# Antibody variants against a DUF6894 domain-containing protein

The target is a DUF6894 domain-containing protein from Methylobacteriaceae.

Target sequence: MPVFFFDVCARGRLETDETGLELASAEAAYLEAYAAIPGLTAELLRAGDQAVGYSFVVTNEAERVLFEIPFHEILGRP

Starting antibody Fv, numbered sequentially along each chain: VH: QITLKESGPTLVKPTQTLTLTCTFSGFSLTGKRDKVSWIRQPPGKALEWLALIKGDDEKFNNPSLKSRLTVTKDTSKNQVVLTMTNMDPVDTATYYCARLFTRYTVAYWGQGTLVTVSS VL: DIQMTQSPSSLSTSVGDRVTITCRASQGIDYALAWYQQKPGKAPKLLIYEASMLQSGVASRFSGSGSGTDFTFTISSLQPEDVATYFCQQADDSEITFGQGTKLEIK

Predicted starting complex, target first:
Amino acid sequence: MPVFFFDVCARGRLETDETGLELASAEAAYLEAYAAIPGLTAELLRAGDQAVGYSFVVTNEAERVLFEIPFHEILGRP
Amino acid sequence: QITLKESGPTLVKPTQTLTLTCTFSGFSLTGKRDKVSWIRQPPGKALEWLALIKGDDEKFNNPSLKSRLTVTKDTSKNQVVLTMTNMDPVDTATYYCARLFTRYTVAYWGQGTLVTVSS
Amino acid sequence: DIQMTQSPSSLSTSVGDRVTITCRASQGIDYALAWYQQKPGKAPKLLIYEASMLQSGVASRFSGSGSGTDFTFTISSLQPEDVATYFCQQADDSEITFGQGTKLEIK
Repeated sequence: MPVFFFDVCARGRLETDETGLELASAEAAYLEAYAAIPGLTAELLRAGDQAVGYSFVVTNEAERVLFEIPFHEILGRP
Repeated sequence: QITLKESGPTLVKPTQTLTLTCTFSGFSLTGKRDKVSWIRQPPGKALEWLALIKGDDEKFNNPSLKSRLTVTKDTSKNQVVLTMTNMDPVDTATYYCARLFTRYTVAYWGQGTLVTVSS
Repeated sequence: DIQMTQSPSSLSTSVGDRVTITCRASQGIDYALAWYQQKPGKAPKLLIYEASMLQSGVASRFSGSGSGTDFTFTISSLQPEDVATYFCQQADDSEITFGQGTKLEIK
């Protein structure tokens, strides 16, 4: 199964996903990132931060960017 | 926040060896997808890539300069070091340290340091 | 190595005008193309990555398109602060190469 990497870009900070996740498709990777955002946003709010300026940049094993998901734009959550 | 800063001599004589240090923060250079590069720009000219090093210590040098370049890292100090031998006046340039993003996109740049090579 | 040919080399236009700059790769690079803005005495600033993805904090008047070998960078409505040199970079191969740049000036 293909491996997808979920890098987090945060207002001039980049946290690369070294592990990745085996998923059936790019669509599955999108849903995985989408599902993770509410929990990550809650952790940011708890720490006194905000979801604004945070995004997932999802890549495949060749490091090709497949899509970017801004935390704030998904579902209109802060 | 990702920051990178170049340090080292600003004046070098022909034939001398240049050693530049990049000190960075906001990320670690430890994984095989983590990449730092050295890039230079002669005054008024195009950018020229010099070398890059990955977190797993894989290295790539510009073939036109390959024998002159050495790049190393110290992960514990968040530093990357460029050594360039046999400097010549044509090597006068601003030298940048940069972090790469996704494949080989140069996303985060240091402020640069001007190195003048003059007798 | 992958040669990047950028056009035009300089451009002078008016505030509010649409600006178009092109970049061509000597071989196919898929979407692995970035665009930079550089002002005198400053480090380059990433504007666009993967041909069309807008970097965080970059104004929406900047855009990019293309794939394979032919790429276009657009400023939809030129602003005074956009006076700079713009250049492309192929990001497909570890031997990183840059376009020679386009100097953008206001008439």

All structures and binding outcomes here are computed predictions, untested by experiment.

Round 1. The prediction for heavy-chain D34V with light-chain Y31S is a large loss of binding. Heavy-chain D34, in CDR-H1, hydrogen bonds to target T16, though it sits near the like charge of E18. Light-chain Y31, in CDR-L1, has no consistent contact. The variant cannot be placed reliably on the target. Valine's inability to make that hydrogen bond may matter, but either edit could be responsible.

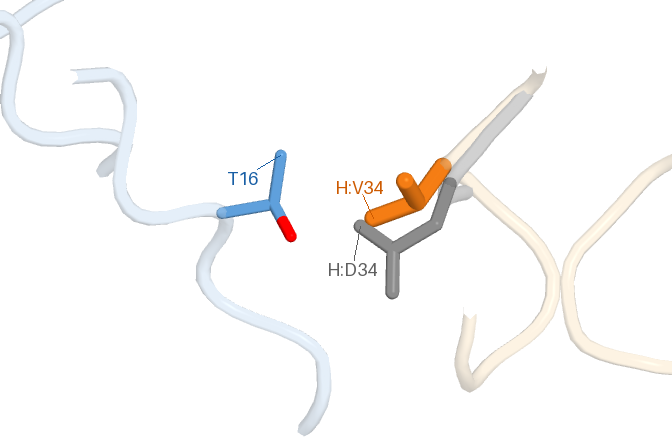
Heavy-chain D34V overlaid on the earlier pose, with the old side chain gray, the new one orange and target T16 blue. In every panel, a dashed line is a polar contact in that particular model; the text goes by what most predictions agree on, which may be fewer bonds.

Round 2. For heavy-chain G31N and D34G, the predicted change in binding is a large decrease. G31, also in CDR-H1, only grazes target E18, while glycine at position 34 has no side chain to bond with target T16. No dependable complex emerges. Moving a glycine may alter the loop's shape, though the two effects cannot be separated.

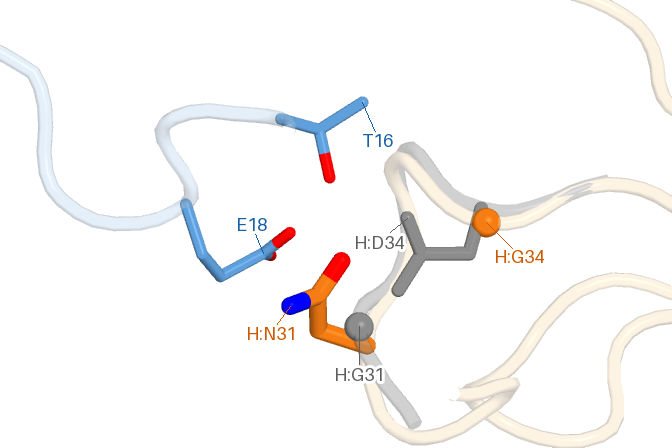
Heavy-chain G31N and D34G overlaid on the earlier pose, beside target T16 and E18.

Round 3. Following heavy-chain G31H, the antibody is expected to bind far less tightly. Its placement becomes uncertain, which the faint original contact with target E18 hardly explains. The loop may need glycine's small size or backbone freedom.

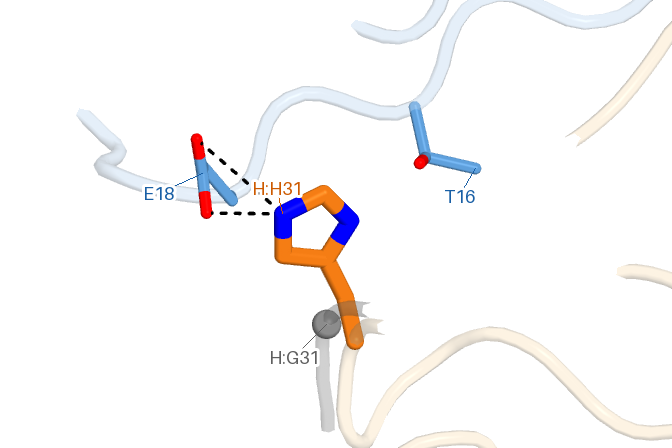
Heavy-chain G31H with target T16 and E18.

Round 4. With heavy-chain R103Y and light-chain E50V, predicted affinity falls sharply. Heavy-chain R103, in CDR-H3, rests against target E63 and hydrogen bonds to it through its own backbone. Light-chain E50, in CDR-L2, lies against target V65. Both edits remove a charge along the same target loop, and without a clear binding mode neither can be singled out.

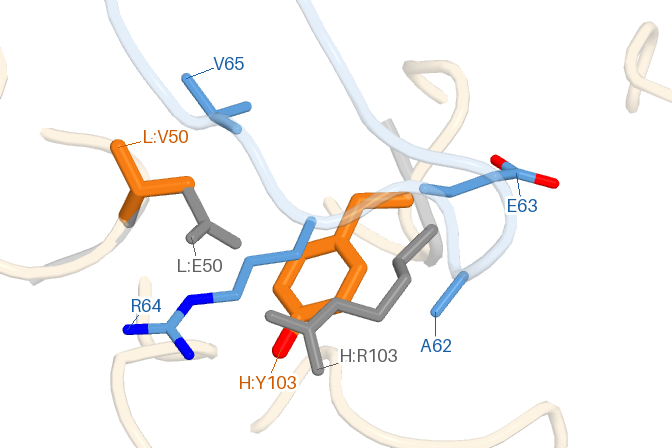
Heavy-chain R103Y and light-chain E50V overlaid on the earlier pose, beside target A62, E63, R64 and V65.

Round 5. The computed call for light-chain E50M alone is a large loss. Methionine could in principle cover target V65 as glutamate does, yet the antibody finds no settled position. This suggests that the negative charge matters, perhaps because target R64 is nearby.

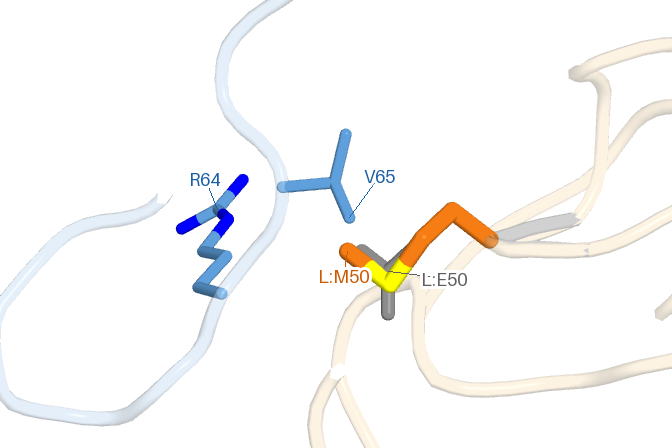
Light-chain E50M overlaid on the earlier pose, beside target R64 and V65.

Round 6. For heavy-chain Y108L, the modeled change in binding is a steep decrease. This CDR-H3 tyrosine lies against target G12 and L14, and the leucine variant has no reliable placement. A broad, flat ring may cover this patch in a way a branched side chain cannot.

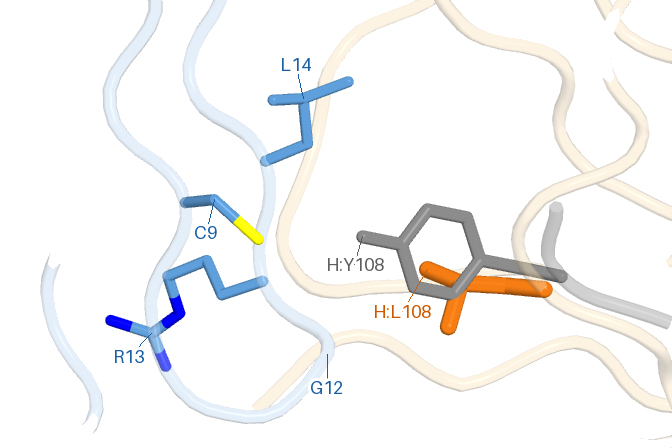
Heavy-chain Y108L with target C9, G12, R13 and L14.

Round 7. Following heavy-chain Y108D, the antibody is predicted to bind less tightly. The ring against target G12 and L14 is again gone, and the complex is again uncertain. The contacts do not explain why aspartate costs less than leucine.

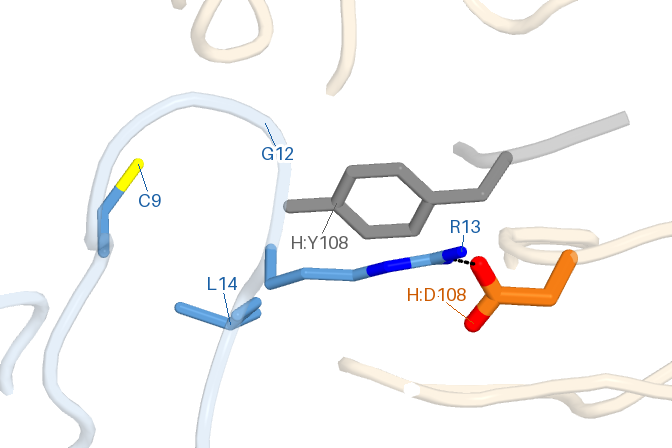
Heavy-chain Y108D with target C9, G12, R13 and L14.

Round 8. With heavy-chain R103A, affinity is expected to stay about level. Alanine only brushes target A62 and E63, giving up arginine's packing and backbone hydrogen bond, and light-chain D30 loses its salt bridge to target R64. However, the edit also removes a positive charge close to R64, which may offset those losses. The starting sequence remains the best design so far.

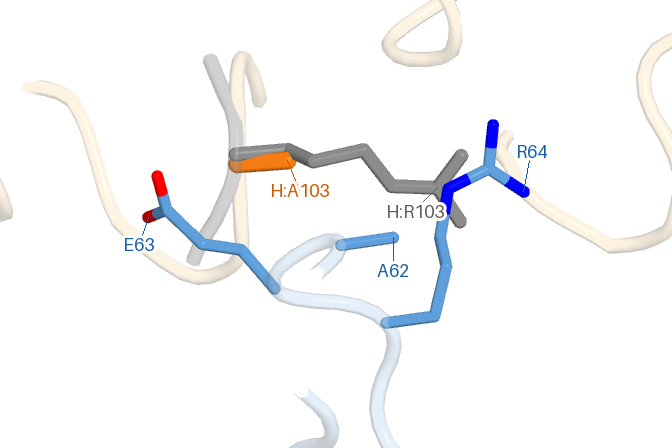
Heavy-chain R103A with target A62, E63 and R64.

Round 9. The prediction for heavy-chain R33K is a large loss. This CDR-H1 arginine leans on target F5, forms a salt bridge with D7 and hydrogen bonds to T59 and the backbone of D17, while its own backbone bonds to E18. Lysine keeps the charge but yields no trustworthy complex. Arginine's flat guanidinium group, which donates hydrogen bonds in several directions, probably holds this network together.

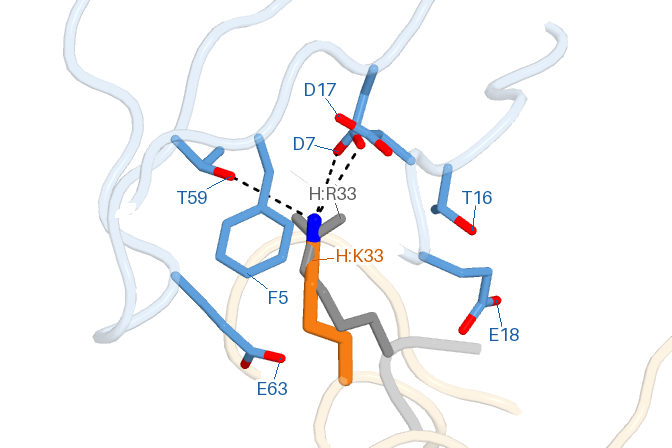
Heavy-chain R33K with target residues including F5, D7, D17, E18 and T59.

Round 10. For heavy-chain F101W, the predicted change in binding is an increase. In CDR-H3, phenylalanine sits against the target's strand residues L14 and V57. Tryptophan keeps that packing, reaches C9 and hydrogen bonds to D7. Its larger ring, carrying an NH donor, seems to suit a hydrophobic patch with an acidic edge. Heavy-chain R103 also gains a hydrogen bond to the backbone of target A62. This becomes the best design so far, and F101W is carried forward.

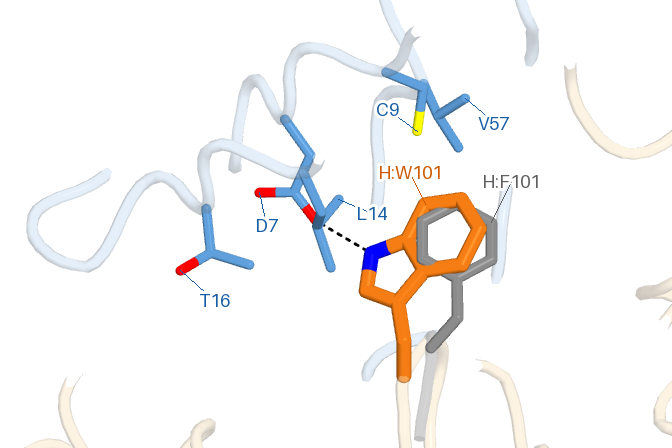
Heavy-chain F101W with target D7, C9, L14, T16 and V57.

Round 11. Following heavy-chain R33A and light-chain E50L, the antibody is expected to bind far less tightly than the best design so far. There, the arginine touches target F5 and E63 and bonds to D7 and T59, while the glutamate meets V65. The variant has no convincing placement. Both positions were sensitive when edited alone, so either edit may contribute.

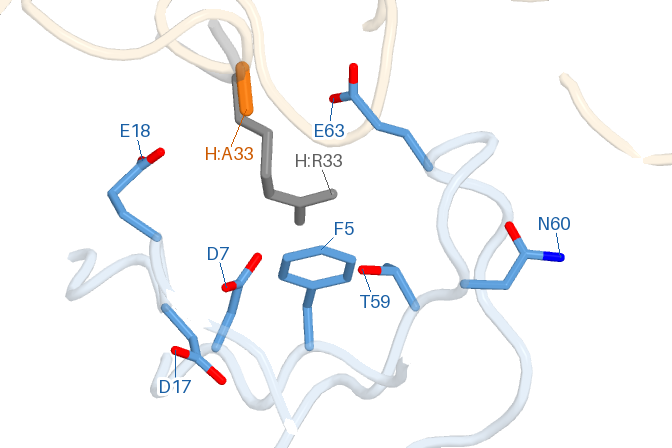
Heavy-chain R33A overlaid on the earlier pose, with target residues including F5, D7, T59 and E63.

Round 12. With heavy-chain R103K, predicted affinity stays about the same. Lysine keeps the packing and backbone hydrogen bond with target E63. The bond to target A62 disappears, but so does the close approach to the like charge of R64, possibly an even trade. The edit is not kept.

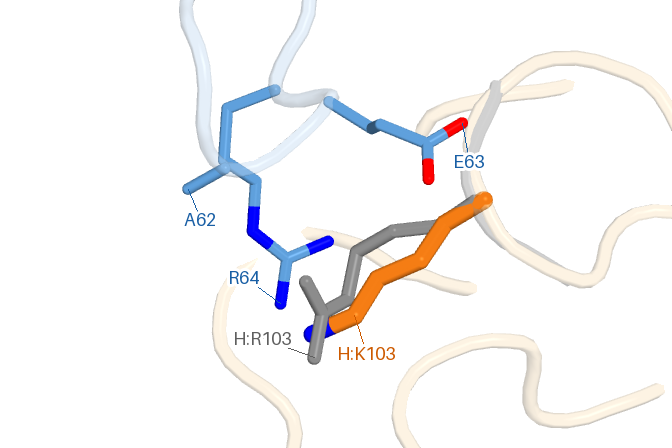
Heavy-chain R103K with target A62, E63 and R64.

Round 13. The computed call for light-chain Y49V is a loss. This framework tyrosine presses against target V65, whereas the shorter valine makes no lasting contact. Elsewhere, heavy-chain Q1 leaves target G12, and light-chain S56 loses its packing against target A10 and its hydrogen bond to the backbone of G53. The tyrosine may therefore help seat the wider interface.

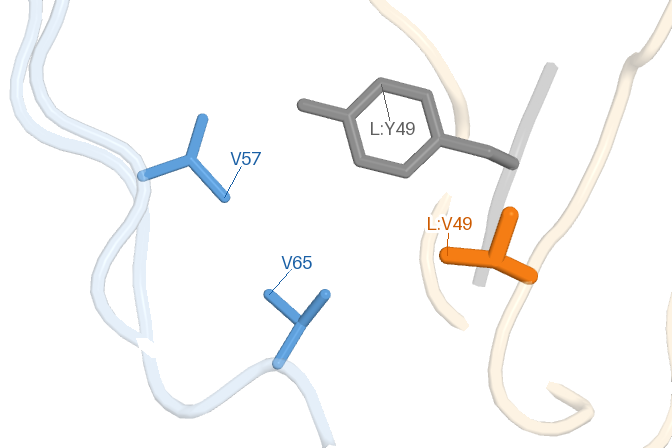
Light-chain Y49V with target V57 and V65.

Round 14. For heavy-chain Y108N with light-chain I29V, the modeled change in binding is a large decrease. The tyrosine covers target G12 and L14, while the CDR-L1 isoleucine only skims R64. The variant's position is unresolved. Losing the ring would fit rounds 6 and 7, although the light-chain edit may also play a part.

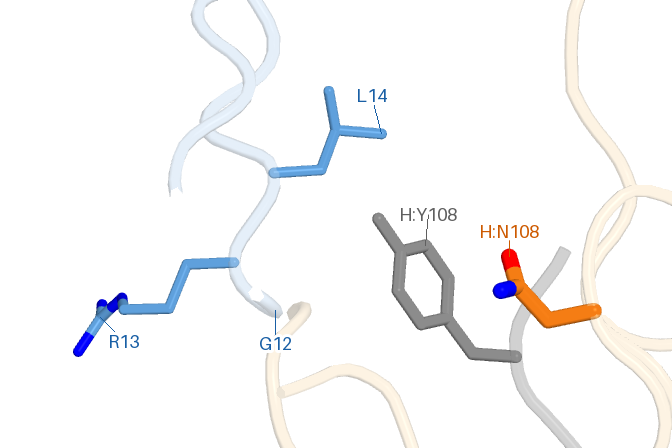
Heavy-chain Y108N with target G12, R13 and L14.

Round 15. Following heavy-chain R33Y and light-chain Y49I, the antibody is predicted to bind much less tightly. Tyrosine cannot replace arginine's salt bridge to target D7, and isoleucine offers V65 no aromatic face. Either could explain why no well-defined complex is predicted.

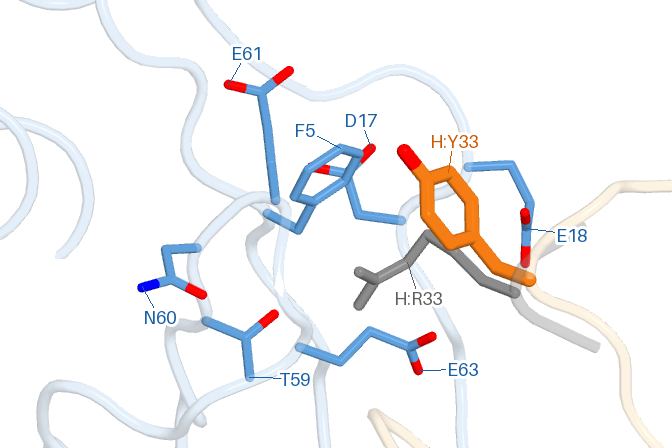
Heavy-chain R33Y overlaid on the earlier pose, with target residues including F5, D17, T59 and E63.

Round 16. With heavy-chain D34N and light-chain Y31T, affinity is expected to increase. In the best design so far, heavy-chain D34 sits near the like charge of target E18 and lacks its earlier bond to T16. Neutral asparagine hydrogen bonds to both, plausibly turning a repulsion into an attraction. Light-chain T31 hydrogen bonds to target R64, which tyrosine scarcely reached. In addition, heavy-chain I2 gains packing against target R13, and heavy-chain R99 settles against target L14 and bonds to its backbone. Neither edit can take sole credit, and both are kept.

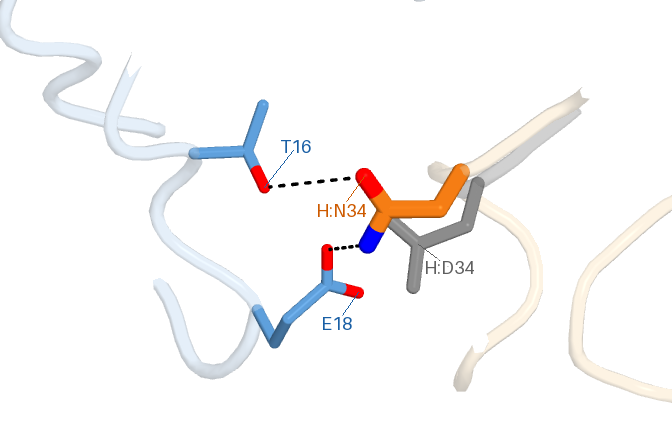
Heavy-chain D34N with target T16 and E18.

The best design overall carries heavy-chain D34N and F101W with light-chain Y31T. Its predicted binding is far better than that of the start, and its interface is modeled with moderate confidence.

Final sequence: VH: QITLKESGPTLVKPTQTLTLTCTFSGFSLTGKRNKVSWIRQPPGKALEWLALIKGDDEKFNNPSLKSRLTVTKDTSKNQVVLTMTNMDPVDTATYYCARLWTRYTVAYWGQGTLVTVSS VL: DIQMTQSPSSLSTSVGDRVTITCRASQGIDTALAWYQQKPGKAPKLLIYEASMLQSGVASRFSGSGSGTDFTFTISSLQPEDVATYFCQQADDSEITFGQGTKLEIK

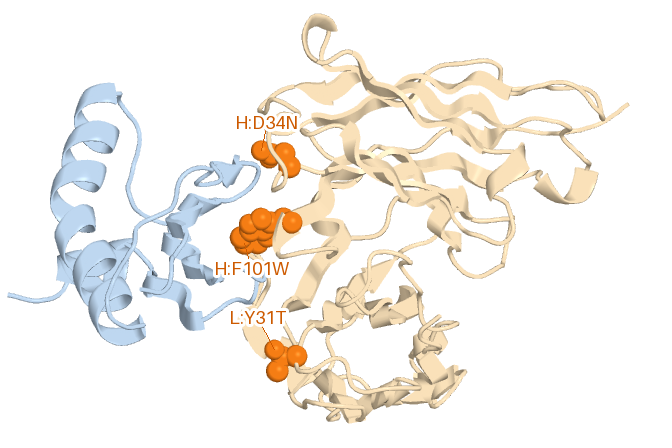
The final complex, with the target pale blue, the antibody pale orange and the side chains that differ from the start as orange spheres.

Against the target's strands, the predictions favor arginine at heavy-chain 33 to engage F5, D7 and T59, and tryptophan at heavy-chain 101 to cover C9, L14 and V57 while bonding to D7. They also favor tyrosines at heavy-chain 108 and light-chain 49, against target L14 and V65 respectively.

Against the target's loops, they favor neutral hydrogen-bonding side chains, supported only as a pair: asparagine at heavy-chain 34 for target T16 and E18, and threonine at light-chain 31 for target R64. Glutamate is preferred at light-chain 50, where it joins light-chain D30 in salt bridging to target R64 in the final model.

Heavy-chain 103 is more forgiving, accepting alanine or lysine with little predicted change. The predictions argue against replacing heavy-chain R33, even with lysine, adding bulk at heavy-chain G31, making light-chain E50 hydrophobic, or trading heavy-chain Y108 or light-chain Y49 for a smaller, nonaromatic residue.